# Designing a minibinder for an acidic loop and its neighbouring strands

Charged and polar groups are costly to pull out of water unless they find new partners, while nonpolar groups favor close packing. This site on a multi-ubiquitin domain-containing protein from Phenylobacterium mixes both kinds, and a 63-residue helical minibinder must accommodate them together. All structures and binding outcomes here are computed, not measured.

Target sequence: MEIEIMSQPDDVPHHPKPKTYEYFVDNVRYTTDQPALTGAQIKAKVPDWPAGYGLLLDPPGEHGEERLIADDEVVRFDEGHGHLHFTRVPPASYGG

Starting binder: PSAREILRIMRRIIRILRRIYYRLAKRGEENSPLGKAISELITRLRRNRYYLYQYIKEYLKSQ

Computed backbone of the complex, before any changes:
């Protein structure tokens, strides 16, 4: 029903390669050329990821809270004003 | 202070230590004895804060 009329440029666009993104797991630097990774992808890049351990995100702002990143949760590196930091944490338990 | 205030204070301490750590890292000192000690302290505080949060959440749920 709606007619979409698009003007295409006369030239093929030339774009620089995407930049590399940095993030930290337990203060160790990692890099990726992707602007986003899932929790599972982040864990897979860490050597010898401990079985059952969670990926805890340190919040970027002063008032944010730490949160556990699900394996299928997408984490973006291209939205922040700083690099993201993660901590490996044992499975959730208390008193233990 | 309330449990939420304690959690907030811990987060602030962690952020201060992280700022110090990355200042050391910028000077190439992240693997010095001081750099390693601060890095380990940050990691332990982040884990302890997470455990405290989980404990409080479970305690309040059981009330």
């Amino acid at each position: 029903m709606e007619i979409e009329i698009m003007s295409q440029p006369d030239d093929v666009p030339h774009h620089p390669k995407p930049k590399t993104y940095e993030y930290f797991v337990d203060n160790v630097r990692y890099t990726t050329d992707q602007p986003a990774l899932t929790g599972a992808q982040i864990k897979a890049k860490v050597p010898d990821w401990p079985a059952g351990y969670g990926l805890l995100l340190d919040p970027p702002g002063e008032h944010g809270e730490e949160r556990l990143i699900a394996d299928d949760e997408v984490v973006r590196f291209d939205e922040g004003h700083g690099h993201l930091h993660f901590t490996r944490v044992p499975p959730a338990s208390y008193g233990g | 202070p309330s449990a939420r205030e304690i959690l907030r204070i811990m987060r602030r301490i962690i952020r201060i230590l992280r700022r110090i750590y990355y200042r050391l890292a910028k000077r190439g000192e992240e693997n010095s004895p001081l750099g390693k000690a601060i890095s380990e302290l940050i990691t332990r505080l982040r884990r302890n804060r997470y455990y405290l949060y989980q404990y409080i959440k479970e305690y309040l749920k059981s009330q």

Each trial mutates the current lead, the best binder so far.

## The strand face and its rim

Could Y50R, Y55F and E58I boost the binder's predicted affinity? No, it stays about level, and the starting design remains the current lead. Binder position 50 trades packing against target Leu56 and Val89 for a salt bridge with Glu66. The pose shifts, separating binder Tyr22 from target His85, so gains and losses may cancel. Binder positions 55 and 58 make no lasting contact.

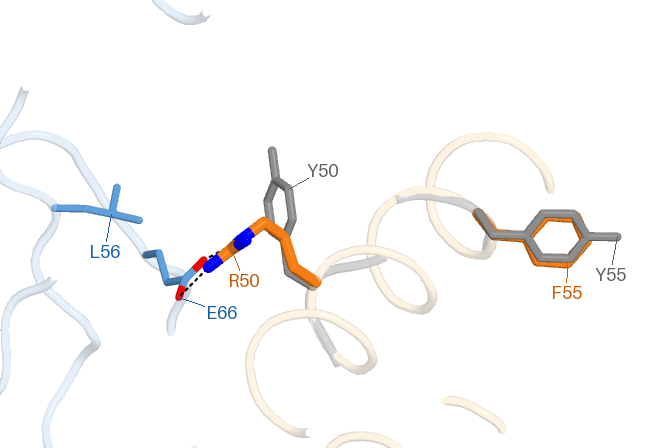
Y50R and Y55F with target Leu56 and Glu66, the old binder overlaid on the new pose, with old side chains gray, new ones orange and target residues blue. Throughout, dashed lines are the polar contacts of just the one model drawn; the text counts only contacts that most of the models share.

Would the R18Y, R46H variant be expected to bind less well than the current lead? No, comparable binding is predicted. Binder Tyr18 replaces a salt bridge to target Asp58 with a hydrogen bond, and binder His46 hydrogen-bonds to target Asp58, Glu66 and Thr87. Binder Arg11 and Arg15 now pair with Asp58, perhaps compensating for the lost bridge.

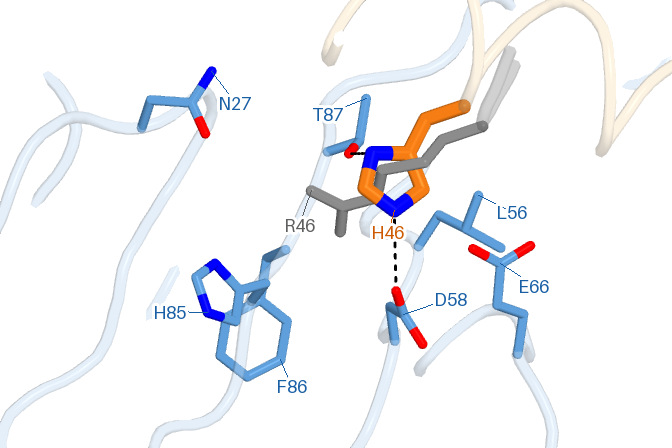
R46H with target Asp58, Glu66 and Thr87.

Will the target be bound less tightly in the model after Y51W and Y55I? No, about equally tightly, by prediction. Binder Tyr51 rests on target Pro90, whereas tryptophan only grazes Gly95, suggesting that the proline contact is dispensable. Binder position 55 stays unengaged.

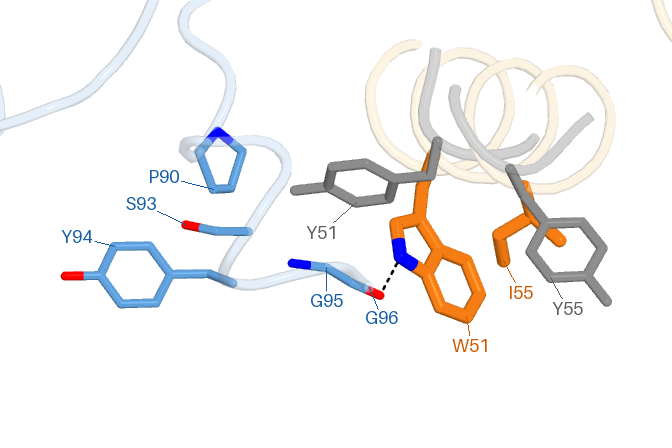
Y51W and Y55I with target Pro90, Tyr94 and Gly95.

Could R15L and Y50F strengthen modelled binding? No, it is expected to stay level. Binder Leu15 leans on target Glu62, which arginine only brushes. Binder Phe50 keeps target Leu56 and Val89 and adds Leu68, so this nonpolar patch seems not to need tyrosine's hydroxyl.

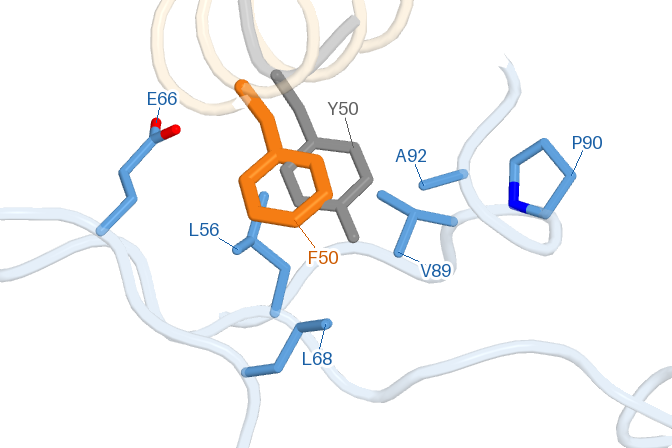
Y50F with target Leu56, Leu68 and Val89.

## Around target Asp58, Thr87 and Pro90

Would weaker binding be expected with R18L, R46T and E58D? Yes, weaker binding is predicted. The mutations remove binder Arg18, which pairs with target Asp58, and binder Arg46, which hydrogen-bonds to target Thr87. Losing both charges beside an acidic surface may hurt, but no reliable pose is available to confirm this.

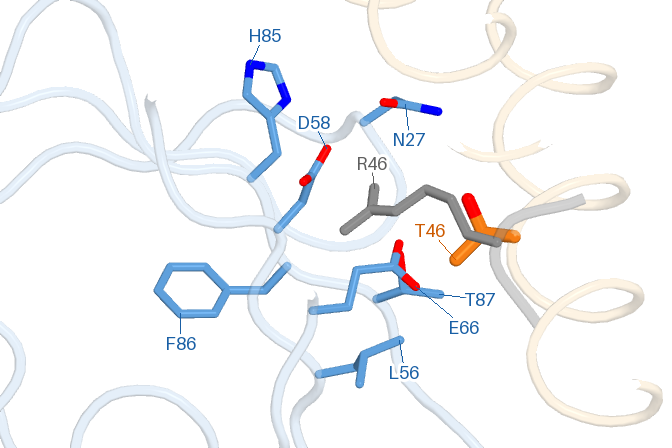
R46T with target Asp58, His85 and Thr87.

Is the target predicted to be held less tightly after I42L and R47E? No, the prediction is about the same, although the pose is uncertain. In the current lead, binder Ile42 brushes target Asn27, and binder Arg47 hydrogen-bonds to the backbone of target Arg88 despite their like charges. Glutamate might trade that bond for relief from repulsion.

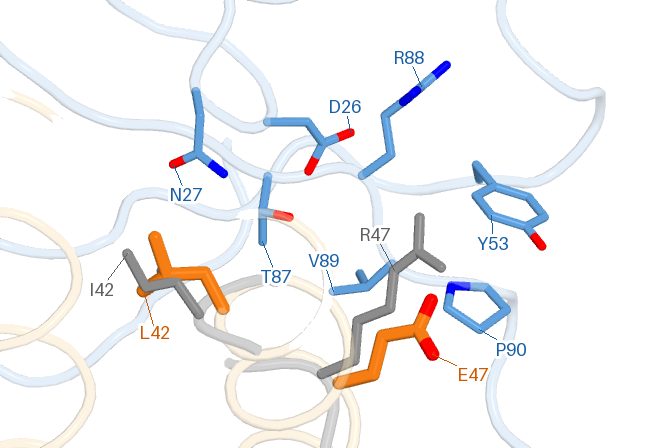
R47E and I42L with target Asn27 and Arg88.

Could R15G, Q54E and Y55R raise predicted affinity? No, computed binding hardly moves. Glycine removes binder Arg15's faint contact with the target loop from Pro59 to Glu62, while binder Arg11 gains a salt bridge to target Asp58. Binder positions 54 and 55 have no steady partner before or after.

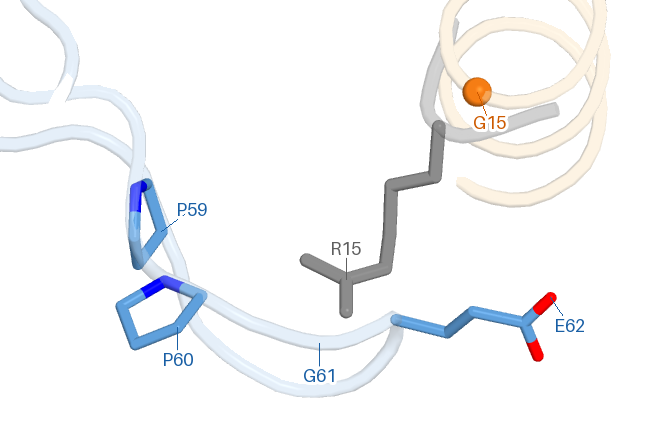
R15G with target Pro59, Pro60, Gly61 and Glu62.

Would the Y51F, Y55A variant be expected to bind less well? No, similar binding is predicted, and the starting design is still the current lead. Binder Phe51 keeps target Pro90 and adds Tyr94 without evident benefit, while binder Ala55 is as unengaged as the tyrosine it replaces.

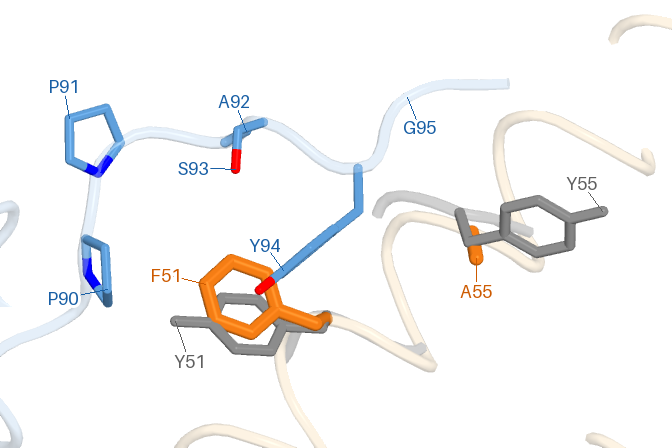
Y51F and Y55A with target Pro90 and Tyr94.

Will the target be bound less tightly in the model after R46Q and Y51R? No, it is predicted to be bound far more tightly, and this variant becomes the current lead. Binder Gln46 still packs against target Thr87 but gives up arginine's hydrogen bond there and its contact with Asp58. Binder position 51 moves from target Pro90 to Tyr94.

Binder Arg11 and Arg15 both gain salt bridges to target Asp58, perhaps because neutral glutamine leaves them room. Those bridges also appear with R18Y and R46H, without a gain, so keeping binder Arg18 may matter too. Neither mutation can be credited alone.

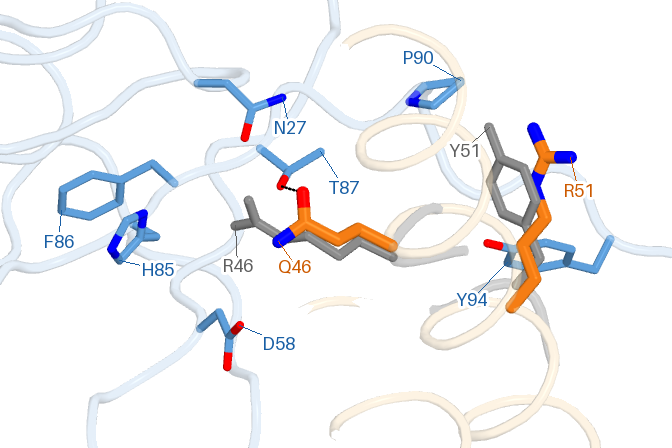
R46Q and Y51R with target Asp58, Thr87, Pro90 and Tyr94.

## The polar centre and the aromatic patch

Could Y22R and Q46K boost computed affinity? No, predicted binding falls sharply. Binder Arg22 loses tyrosine's packing against target Phe24 and His85 and its hydrogen bond to His85. Binder Lys46 pairs with target Asp58 and Glu66, but binder Arg15 loses its own bridge to Asp58. Both the missing ring and competition for that carboxylate may contribute.

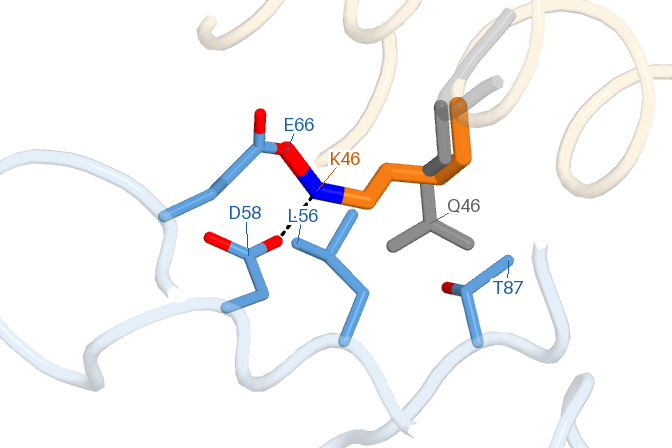
Q46K with target Asp58, Glu66 and Thr87.

Would the R11F, R49M, Y53L variant be predicted to bind less well? Yes, far weaker binding is expected. In the current lead, binder Arg11 and Arg49 form salt bridges with target Asp58 and Glu66 respectively, and binder Tyr53 hydrogen-bonds to target Glu65. Nonpolar replacements cannot satisfy these acids, a plausible cause, though the variant cannot be placed reliably.

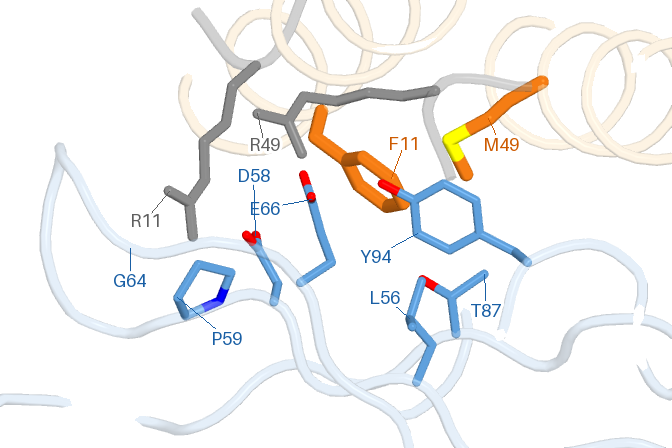
R11F and R49M with target Asp58, Pro59, Gly64 and Glu66.

Is the target expected to be held less tightly after Q46N and Q54L? Yes, much less tightly, according to the model. Binder Gln46 lies against target Thr87, while binder Gln54 has no steady partner. Asparagine, one carbon shorter, may fit poorly, but the new pose is too uncertain to tell.

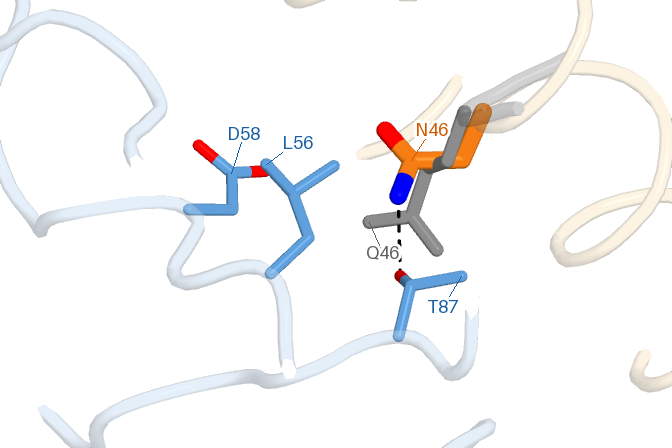
Q46N with target Leu56, Asp58 and Thr87.

Could R15Q, Y22F and I42M improve modelled binding? No, a large loss is predicted. The binder gives up the Arg15 charge that pairs with target Asp58 and the Tyr22 hydroxyl that bonds to target His85, and changes the side chain lying against target Asn27. Without a dependable pose, their contributions remain unclear.

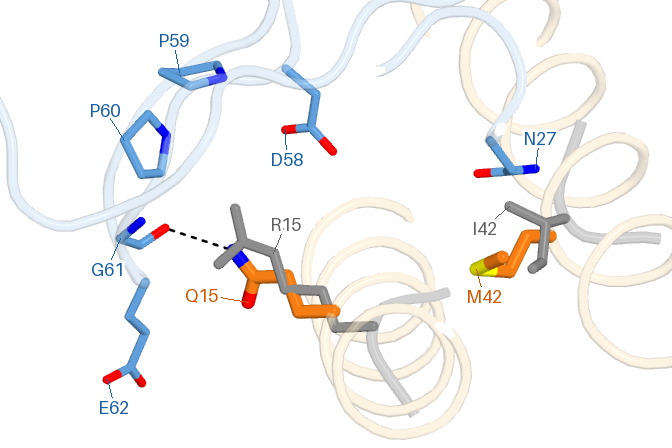
R15Q and I42M with target Asn27, Asp58, Pro59 and Gly61.

Would weaker binding be expected from Y22H and R47S? Yes, much weaker binding is predicted. Binder His22 keeps target Phe24 but loses His85. Binder Ser47 only skims target Pro90 and lacks arginine's hydrogen bond to the Arg88 backbone. Both replacements may be too short for their partners.

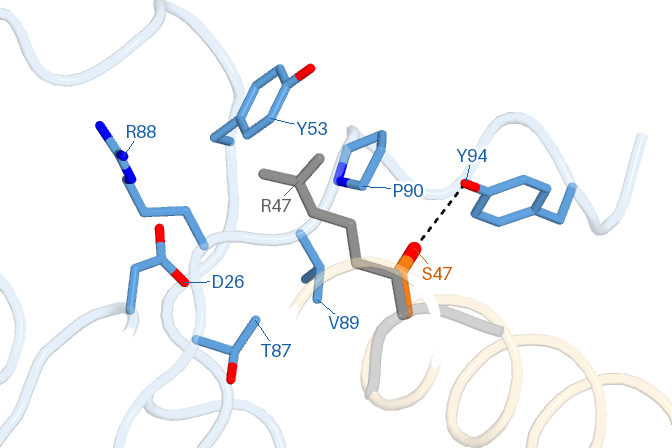
R47S with target Arg88 and Pro90.

## The target's Asn27 turn and acidic loop

Will the target be bound less tightly in the model after Y21F, A25M and T43I? No, tighter binding is predicted, and this variant becomes the current lead. Binder Phe21 keeps the contact with target Asn27. Binder Met25 reaches target Phe24, which alanine does not, and binder Ile43 settles against target Asp26, which threonine only grazes. Broader packing probably helps, though no mutation is tested alone.

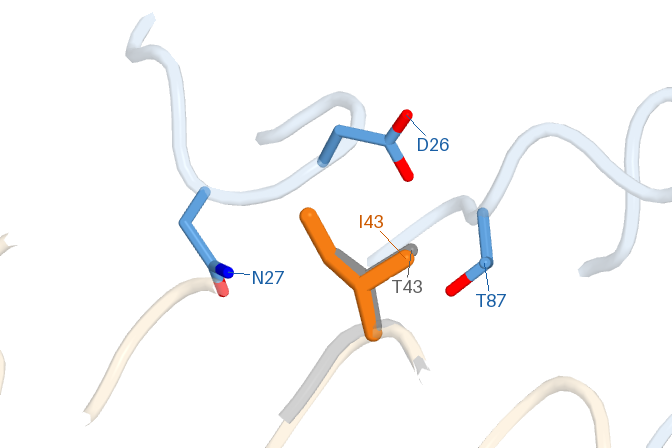
T43I with target Asp26, Asn27 and Thr87.

Could R11I and Y22F raise predicted affinity? No, computed binding weakens. Binder Ile11 packs against target Pro59 and Glu62 but cannot reproduce arginine's salt bridge to Asp58 or its hydrogen bonds to the loop backbone. Binder Arg15 also loses its bridge, and binder Phe22 loses target His85 and scarcely meets Phe24. Packing seems a poor substitute for these polar bonds.

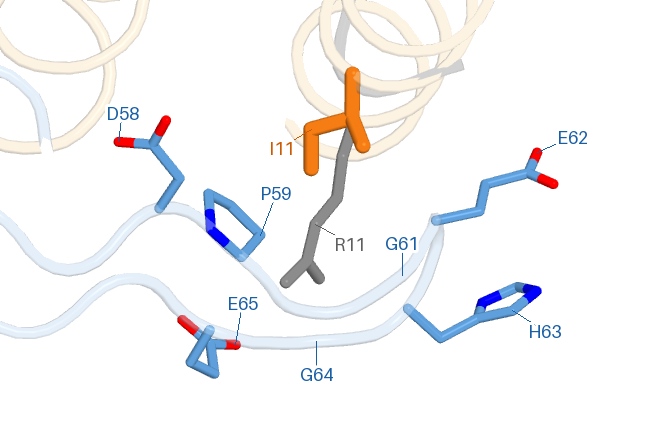
R11I with target Asp58, Pro59 and Glu62.

Would the Q54L, Y55K variant be predicted to bind less well? No, comparable binding is expected, and the current lead stands. Neither binder position engages the target before or after. Tolerance of Q54L here points to Q46N as the likelier cause of the earlier loss.

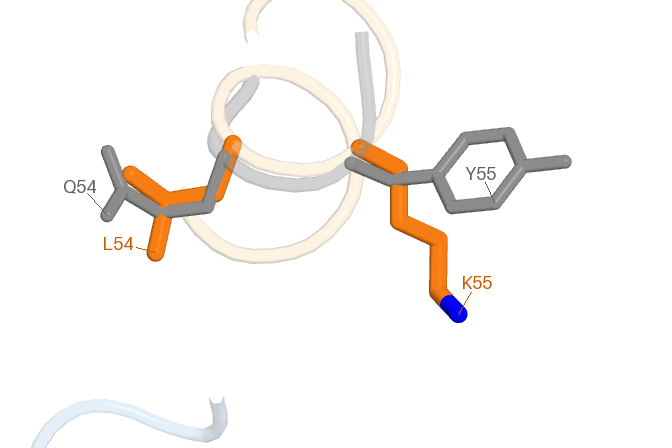
Q54L and Y55K, with no target residue close enough to draw.

Is the target expected to be held less tightly after R11L and R15Q? Yes, far less tightly, by prediction. Both binder positions lose their salt bridges to target Asp58 and their hydrogen bonds to the loop backbone. Binder Leu11 rests on target Pro59 and Glu62, while binder Gln15 hardly reaches the loop. New bridges from binder Arg12 to target Glu62 and binder Arg47 to target Asp26 apparently cannot compensate.

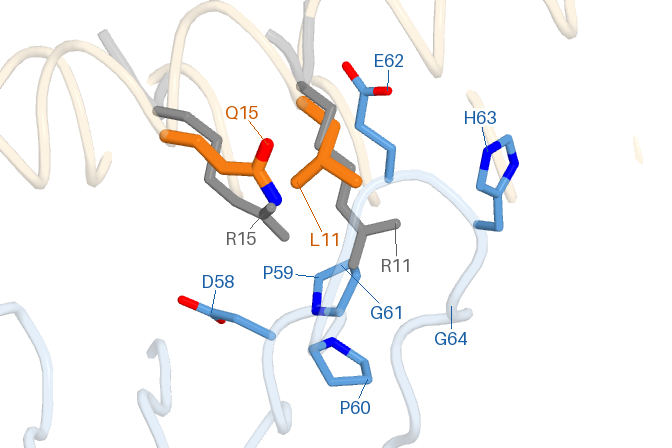
R11L and R15Q with target Asp58, Pro59, Gly61 and Glu62.

## The whole interface

The best design carries Y21F, A25M, T43I, R46Q and Y51R, and is predicted to bind far better than the start, with a confidently modelled interface.

Final binder: PSAREILRIMRRIIRILRRIFYRLMKRGEENSPLGKAISELIIRLQRNRYRLYQYIKEYLKSQ

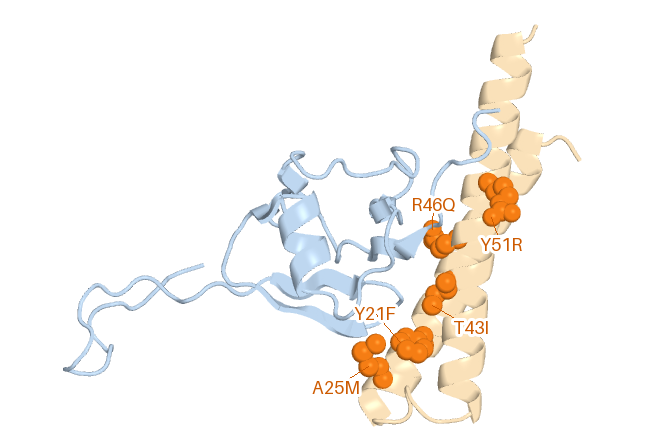
The final complex, with the target pale blue, the binder pale orange and side chains that differ from the start as orange spheres.

The predictions favor arginines at binder positions 11, 15 and 18 around target Asp58, with Arg11 and Arg15 also hydrogen-bonding to the loop backbone. They favor tyrosine at binder position 22, whose ring and hydroxyl suit target Phe24 and His85, and glutamine at 46 against target Thr87. Binder Phe21, Met25 and Ile43 are favored as a group, covering target Asn27, Phe24 and Asp26 alongside binder Ser39 and Ile42.

Binder Arg47 bonds to the target's Arg88 backbone, binder Arg49 pairs with target Glu65 and Glu66, and an aromatic ring at binder position 50 covers target Leu56, Leu68 and Val89. Binder positions 51, 54 and 55 tolerate variety. The predictions argue against nonpolar or neutral replacements for the loop-binding arginines, against replacing Tyr22, and against asparagine or lysine at position 46, although each warning comes from mutations made in combination.